Target, a DUF4911 domain-containing protein from Humidesulfovibrio: MRSVRMYVRLPRAQVALFRFLLEACEGLALFTSLGSDADGREVLCLRCAPGAEAELRAFLSRARGECGAEMLGCGERCAAPARR

Starting nanobody (VHH): QVQLQESGGGLVQAGGSLRLSCAGSGRLSDDFIAAWFRQAPGKEREFVSSIVLIIGLKVYRDSVKGRFTIARDNAANAVYLQMNSLKPEDTAVYYCAAEDDDGGYKYWGQGTQVTVSS

Co-folded model of the target and the binder:
Amino acid sequence: MRSVRMYVRLPRAQVALFRFLLEACEGLALFTSLGSDADGREVLCLRCAPGAEAELRAFLSRARGECGAEMLGCGERCAAPARR
Amino acid sequence: QVQLQESGGGLVQAGGSLRLSCAGSGRLSDDFIAAWFRQAPGKEREFVSSIVLIIGLKVYRDSVKGRFTIARDNAANAVYLQMNSLKPEDTAVYYCAAEDDDGGYKYWGQGTQVTVSS
């Protein structure tokens, strides 16, 4: 089963806190840094199992407040819960 | 399987411009990250730029920011690298690469030579 991808950005100084908080969620997701965007913010690709997508979104909602993490988008395998 | 083919390389004087193109033999999945790398003789291959295809997010090596632009052409199933204000240190073989699900660049083109003369 291929992973679900989510792309976020956050201030570079907050990446360590983000990693700490994510690791506290015991295997929820892994991330890879893709480098910095034009504004100098760190861009991450997060990967999770398809069944963990809802939990990862809840984590990212909390991380927005705690780390300034901003959701940029998600890959093709994300569920599409938006209006239909 | 995806095969990548670069084009657009050549000889140009310093300060000039070139546009490299990377075409896929099949449709590049929107989950792919497409990238350009380069390798000068006697040096290790180095990252130049990437684009996350599904959201259009672009990343650049610091030494090329402001001079190079990566972009996707959806109609042509291709990715471009527009290189402006070229310098002799930009001389290298430029490779197109694509990352898929495993976090590594799995697909590579054969490279196109860019030579910038003073």

The site lies mainly on target strands bearing Arg5, Tyr7, Leu34, Val43, Arg47 and Leu72, with nearby loop residues including Ser3, Ala38 and Glu76. Numbering runs sequentially along each chain rather than by an antibody scheme. All structures and effects are computed, and none has been confirmed by experiment.

## Round 1: positions 31, 57 and 59

Changing the nanobody's aspartate 31 to phenylalanine in CDR1, with leucine 57 to serine and valine 59 to isoleucine in CDR2, ranks worse than the starting design. Neither sequence is placed reliably on the target, so contacts cannot explain the difference.

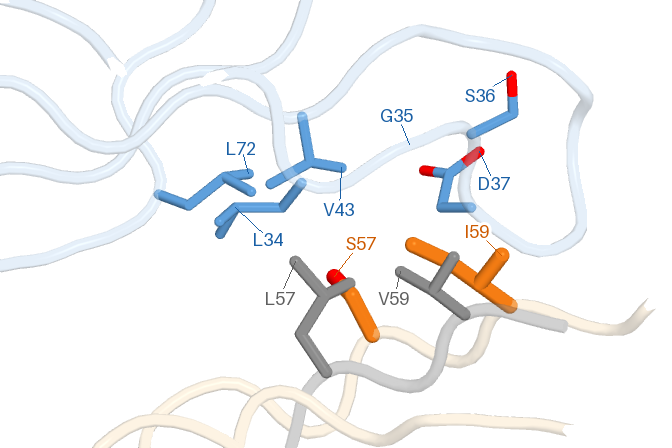
Valine 59 to isoleucine and leucine 57 to serine near target Leu34, Val43 and Leu72, with old side chains gray, new ones orange and target residues blue. Dashes in these pictures mark polar contacts in a single prediction; the discussion ignores those that don't recur across predictions.

## Round 2: positions 29 and 100

Serine 29 to proline in CDR1, paired with aspartate 100 to tyrosine in CDR3, underperforms in silico. The pair stiffens one loop and removes a charge from another, but the binding mode remains uncertain. The starting design stays as the current lead.

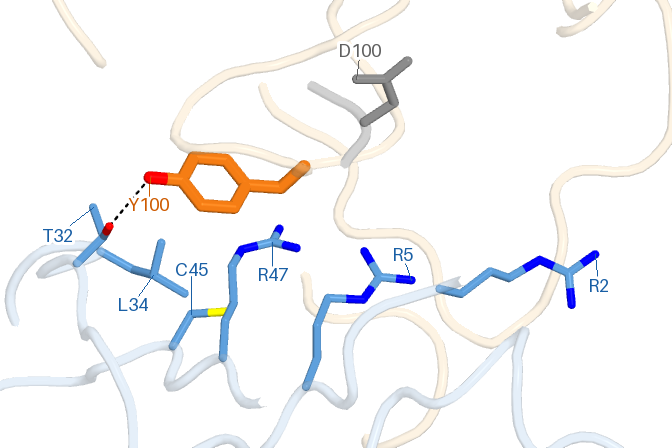
Aspartate 100 to tyrosine, with target Arg2, Arg5 and Arg47.

## Round 3: positions 59 and 103

Valine 59 to isoleucine and glycine 103 to isoleucine in CDR3 are together predicted to improve binding, and both are carried forward. A credible pose emerges, with Ile59 against target Leu34, Gly35 and Val43, a nonpolar patch suited to its extra carbon. Ile103 makes no consistent contact. Ile59 also appeared in round 1, so it does not guarantee a gain.

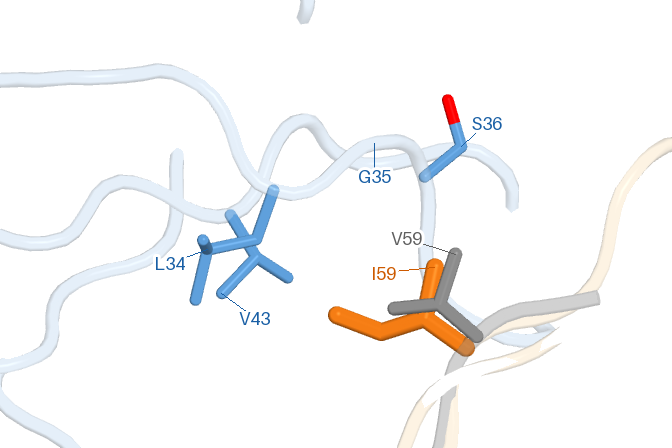
Valine 59 to isoleucine, with target Leu34, Gly35, Ser36 and Val43.

## Round 4: positions 52 and 58

The predicted effect of valine 52 to isoleucine and lysine 58 to glutamine, both in CDR2, is positive, and they join the current lead. Val52 reached only target Tyr7, whereas Ile52 also meets Leu34, plausibly filling the hydrophobic interface better. Position 58 has no lasting contact before or after. Elsewhere, nanobody Asp31 settles against target Gly75.

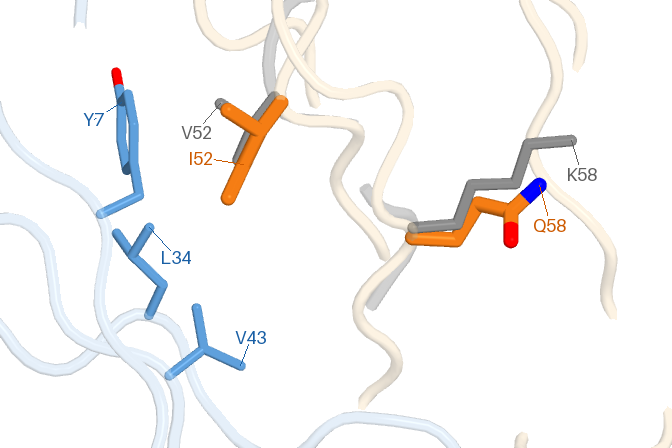
Valine 52 to isoleucine and lysine 58 to glutamine, with target Tyr7, Leu34 and Val43.

## Round 5: positions 55, 59 and 99

Isoleucine 55 to valine, isoleucine 59 to valine and glutamate 99 to arginine rank far worse, and the pose becomes unreliable. The CDR2 substitutions shorten side chains resting on target Tyr7 and Leu72, and on Leu34 and Val43, respectively. Glu99 in CDR3 formed salt bridges with target Arg5 and Arg47, which an arginine would probably repel.

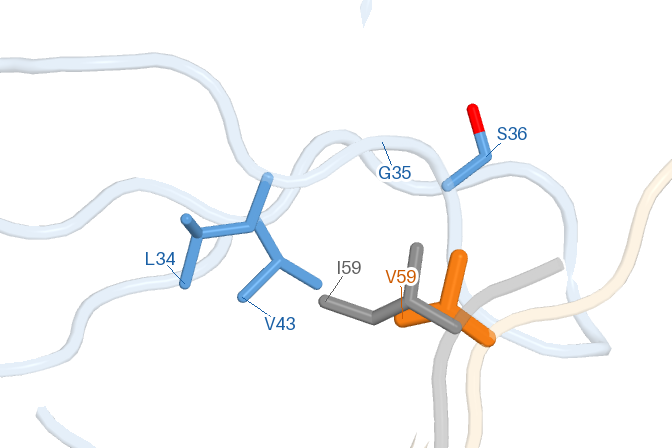
Isoleucine 59 to valine, with target Leu34, Gly35, Ser36 and Val43.

## Round 6: positions 30, 31 and 100

Aspartate 30 to lysine, aspartate 31 to threonine and aspartate 100 to glutamine are expected to hurt greatly. Asp30 and Asp31 lay near the like-charged target Glu76, while the backbones of Asp31 and Asp100 hydrogen-bonded to target Arg5. No dependable pose remains. Removing so much negative charge near an arginine-rich surface may outweigh any relief at Glu76.

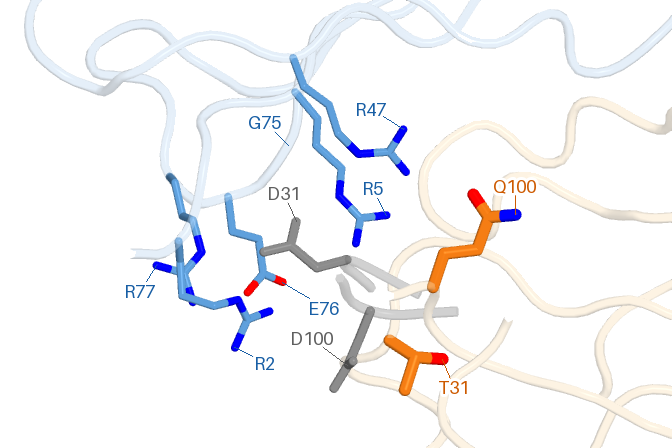
Aspartate 31 to threonine and aspartate 100 to glutamine, laid onto the earlier pose near target Arg2, Arg5 and Glu76.

## Round 7: positions 33 and 55

Isoleucine 33 to aspartate in CDR1, with isoleucine 55 to aspartate, is predicted to impair binding severely. Both isoleucines lay against target Tyr7, with Ile33 also meeting Leu34 and Ile55 meeting Leu72. The variant has no convincing placement, consistent with the cost of burying carboxylates against nonpolar side chains.

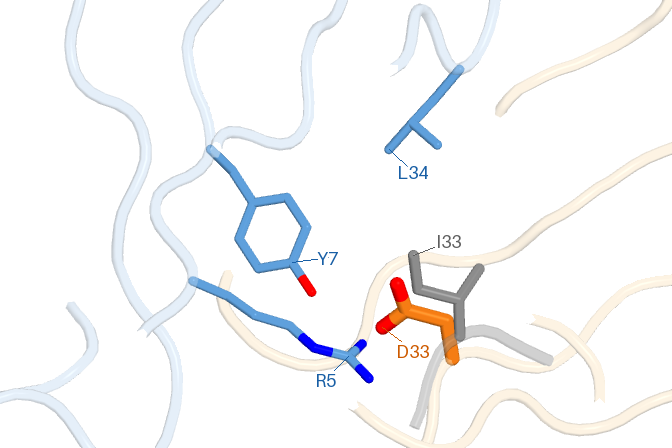
Isoleucine 33 to aspartate, laid onto the earlier pose near target Arg5, Tyr7 and Leu34.

## Round 8: positions 31, 52 and 100

A variant combining aspartate 31 to histidine, isoleucine 52 to leucine and aspartate 100 to glutamine underperforms badly in silico and cannot be placed with confidence. It gives up acidic residues near target Arg5, and leucine's different branching may fit Tyr7 and Leu34 less well. These effects cannot be separated.

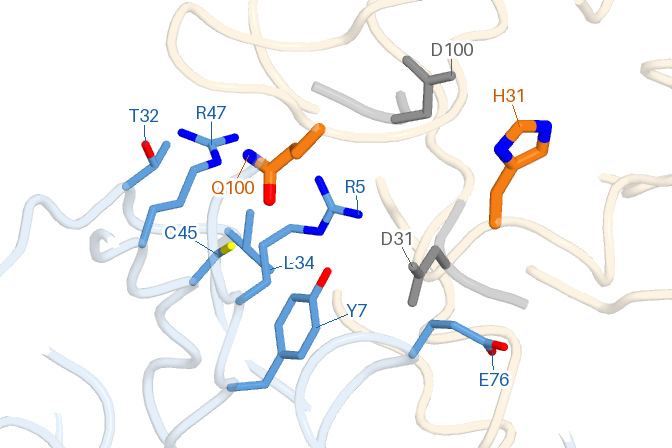
Aspartate 31 to histidine and aspartate 100 to glutamine, with target Arg5, Arg47 and Glu76.

## Round 9: positions 52 and 100

For isoleucine 52 to tryptophan with aspartate 100 to tyrosine, the predicted effect is strongly negative. The pose is no longer well defined. Tryptophan may be too large for the space at target Tyr7 and Leu34, while tyrosine adds bulk where the Asp100 backbone bonded to Arg2 and Arg5.

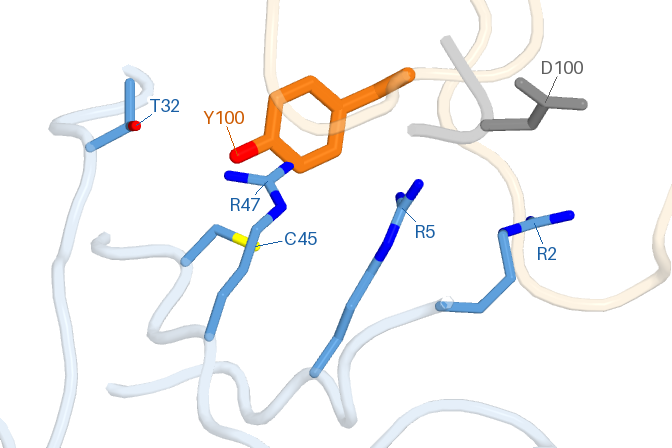
Aspartate 100 to tyrosine, laid onto the earlier pose near target Arg2, Arg5 and Arg47.

## Round 10: positions 55 and 100

Isoleucine 55 to threonine plus aspartate 100 to threonine ranks much worse, again without a reliable pose. Thr55 keeps the branched shape but brings a hydroxyl to the contact with target Tyr7 and Leu72, which probably prefers hydrocarbon. Thr100 may also alter the backbone that met Arg2 and Arg5.

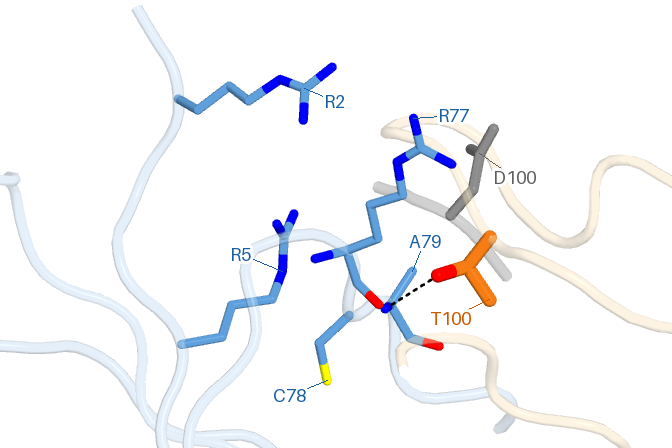
Aspartate 100 to threonine, with target Arg2, Arg5 and Arg77.

## Round 11: positions 55 and 102

Isoleucine 55 to glutamine and aspartate 102 to glutamate in CDR3 are expected to hurt substantially. Asp102 hydrogen-bonded to target Ser3 and formed a salt bridge with Arg47. Glutamate keeps the charge but may overreach, and Gln55 is another polar replacement beside Tyr7. With the placement now uncertain, either could be responsible.

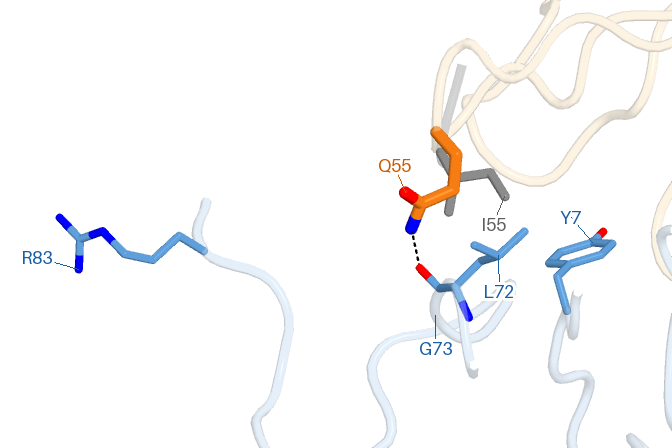
Isoleucine 55 to glutamine, with target Tyr7, Leu72 and Gly73.

## Round 12: positions 30 and 56

Aspartate 30 to asparagine with glycine 56 to aspartate in CDR2 outperforms the current lead in silico and replaces it. Asn30 only brushes target Glu76, plausibly relieving the earlier repulsion, while position 56 has no regular contact in either form. Nanobody Ile103 gains target Thr32, but the Asp31–Gly75 and Leu57–Val43 contacts and the Glu99–Arg5 salt bridge fall away.

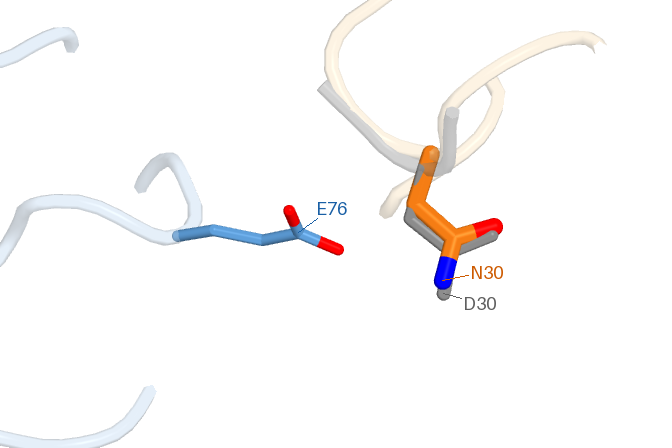
Aspartate 30 to asparagine, with target Glu76.

## Round 13: positions 31, 55 and 57

Aspartate 31 to glutamate, isoleucine 55 to valine and leucine 57 to valine rank better and are all retained. Val57 rests on target Val43 and Leu72, which Leu57 only grazed. Val55 preserves the contacts with Tyr7, Leu72 and Gly73, suggesting that it was not the main problem in round 5. Framework Tyr60 gains a backbone-to-backbone hydrogen bond with target Ser36 and contact with Ala38.

These gains may offset several costs. Glu31 stays near target Glu76 but lacks the hydrogen bonds and Arg77 salt bridge of Asp31. CDR3 loses some contacts, and framework Lys65 approaches the like-charged target Arg12.

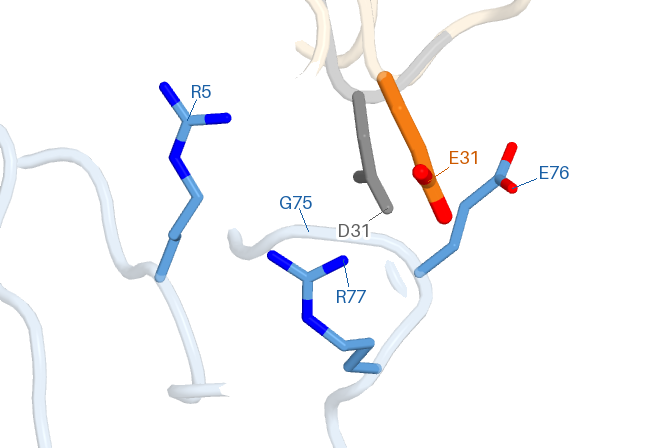
Aspartate 31 to glutamate, with target Arg5, Gly75, Glu76 and Arg77.

## Round 14: positions 30, 55 and 101

Asparagine 30 to threonine, valine 55 to proline and aspartate 101 to threonine in CDR3 are predicted to impair binding sharply, leaving no trustworthy pose. Asn30 and Asp101 only skimmed target Glu76 and Arg5, respectively. Val55 was well seated on Tyr7, Leu72 and Gly73, so proline distorting CDR2 is a plausible cause.

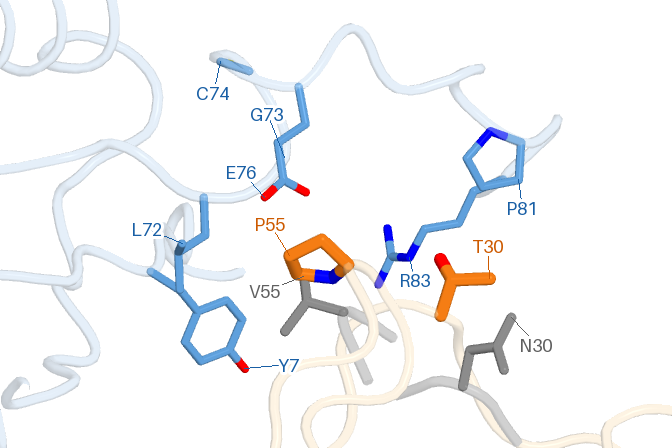
Valine 55 to proline and asparagine 30 to threonine, with target Tyr7, Leu72 and Glu76.

## Round 15: positions 30 and 102

Asparagine 30 to phenylalanine with aspartate 102 to tyrosine has a large negative predicted effect. Phe30 finds no stable partner. Tyr102 merely grazes target Arg2, Arg5 and Arg47, forfeiting the Ser3 hydrogen bond and Arg47 salt bridge, which probably accounts for much of the drop.

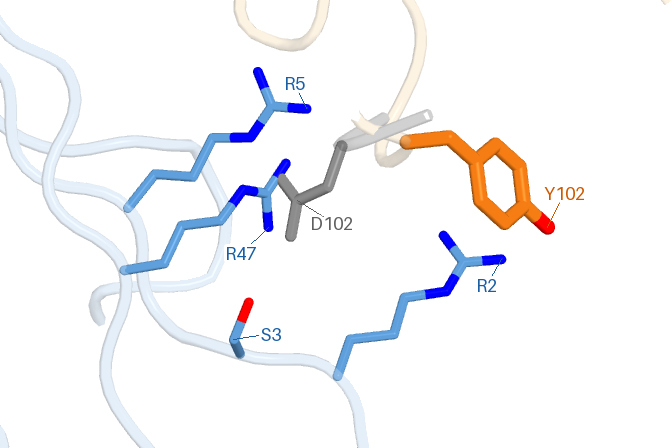
Aspartate 102 to tyrosine, with target Arg2, Ser3, Arg5 and Arg47.

## Round 16: positions 58 and 100

Glutamine 58 to glutamate with aspartate 100 to asparagine ranks about level with the current lead and is not adopted. Position 58 stays at the fringe of target Ser36, Asp37 and Ala38. Asp100 lightly touched Arg5, whereas the Asn100 backbone hydrogen-bonds to Arg2. Charge at position 100 therefore appears dispensable here, at least when size is preserved.

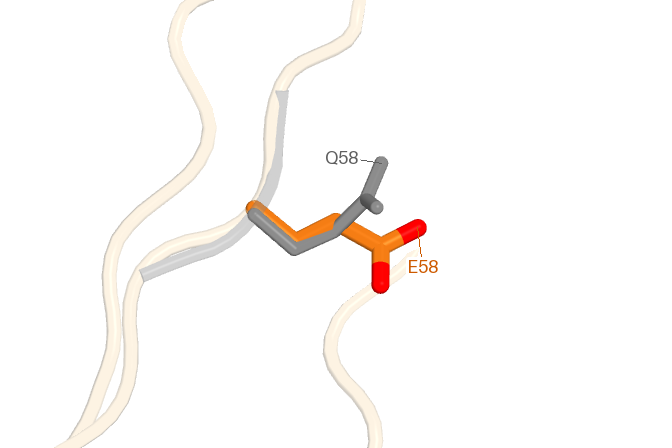
Glutamine 58 to glutamate, with no target residue close enough to be drawn.

## Round 17: positions 33 and 58

Isoleucine 33 to leucine and glutamine 58 to leucine underperform by a wide margin in silico. Leu33 presses on target Leu34, where Ile33 made only light contact with Arg5, Tyr7 and Leu34. Leu58 remains peripheral. The contacts do not explain so large a loss.

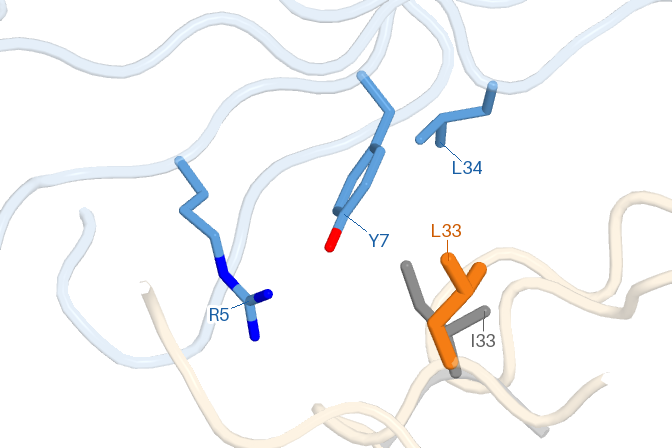
Isoleucine 33 to leucine, with target Arg5, Tyr7 and Leu34.

## Round 18: positions 33, 52 and 101

Isoleucine 33 to methionine, isoleucine 52 to threonine and aspartate 101 to asparagine rank far worse. Met33 lies against target Leu34, and Asn101 meets Arg2 rather than skimming Arg5. Thr52 keeps Tyr7 but loses Leu34, giving up the reach gained in round 4, which may contribute to the decline.

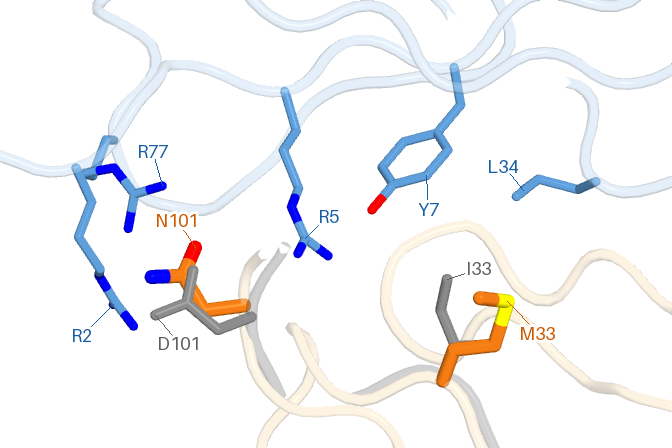
Aspartate 101 to asparagine and isoleucine 33 to methionine, with target Arg2, Arg5, Tyr7 and Leu34.

## Final design and target preferences

The best design is that of round 13, which carries the substitutions from rounds 3, 4, 12 and 13. It ranks far better than the start and has a confidently predicted interface.

Final sequence: QVQLQESGGGLVQAGGSLRLSCAGSGRLSNEFIAAWFRQAPGKEREFVSSIILIVDVQIYRDSVKGRFTIARDNAANAVYLQMNSLKPEDTAVYYCAAEDDDIGYKYWGQGTQVTVSS

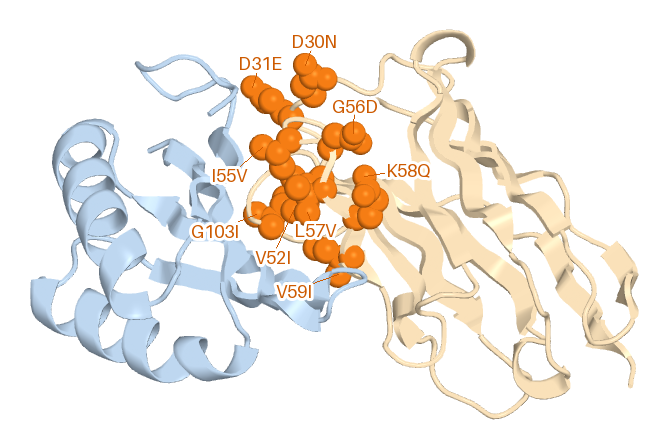
The final complex, with the target pale blue, the nanobody pale orange and side chains that differ from the start as orange spheres.

The predictions favor branched aliphatic side chains in CDR2. Nanobody Ile52, Ile54, Val55, Val57 and Ile59 cover the target surface formed by Tyr7, Leu34, Val43 and Leu72. Isoleucine is the preferred residue among those tried at 52 and 59, while 55 accepts isoleucine or valine.

They also favor acidic CDR3 residues facing the target's arginines. In the final model, Glu99 pairs with Arg5, and Asp102 with Arg47 and Ser3. Framework Tyr60 and Lys65 hydrogen-bond along target Ser36 and Asp37, and neutral Asn30 appears to suit the neighborhood of Glu76. Like-charge pairs persist between nanobody Glu31 and target Glu76, and between Lys65 and target Arg12.

The predictions disfavor polar residues or proline at 55, replacing Ile33, Ile52 or Asp102, reversing the charge at 99, and larger or branched residues at 100. Because every round combines substitutions, these preferences are inferences, and none isolates a single residue's effect.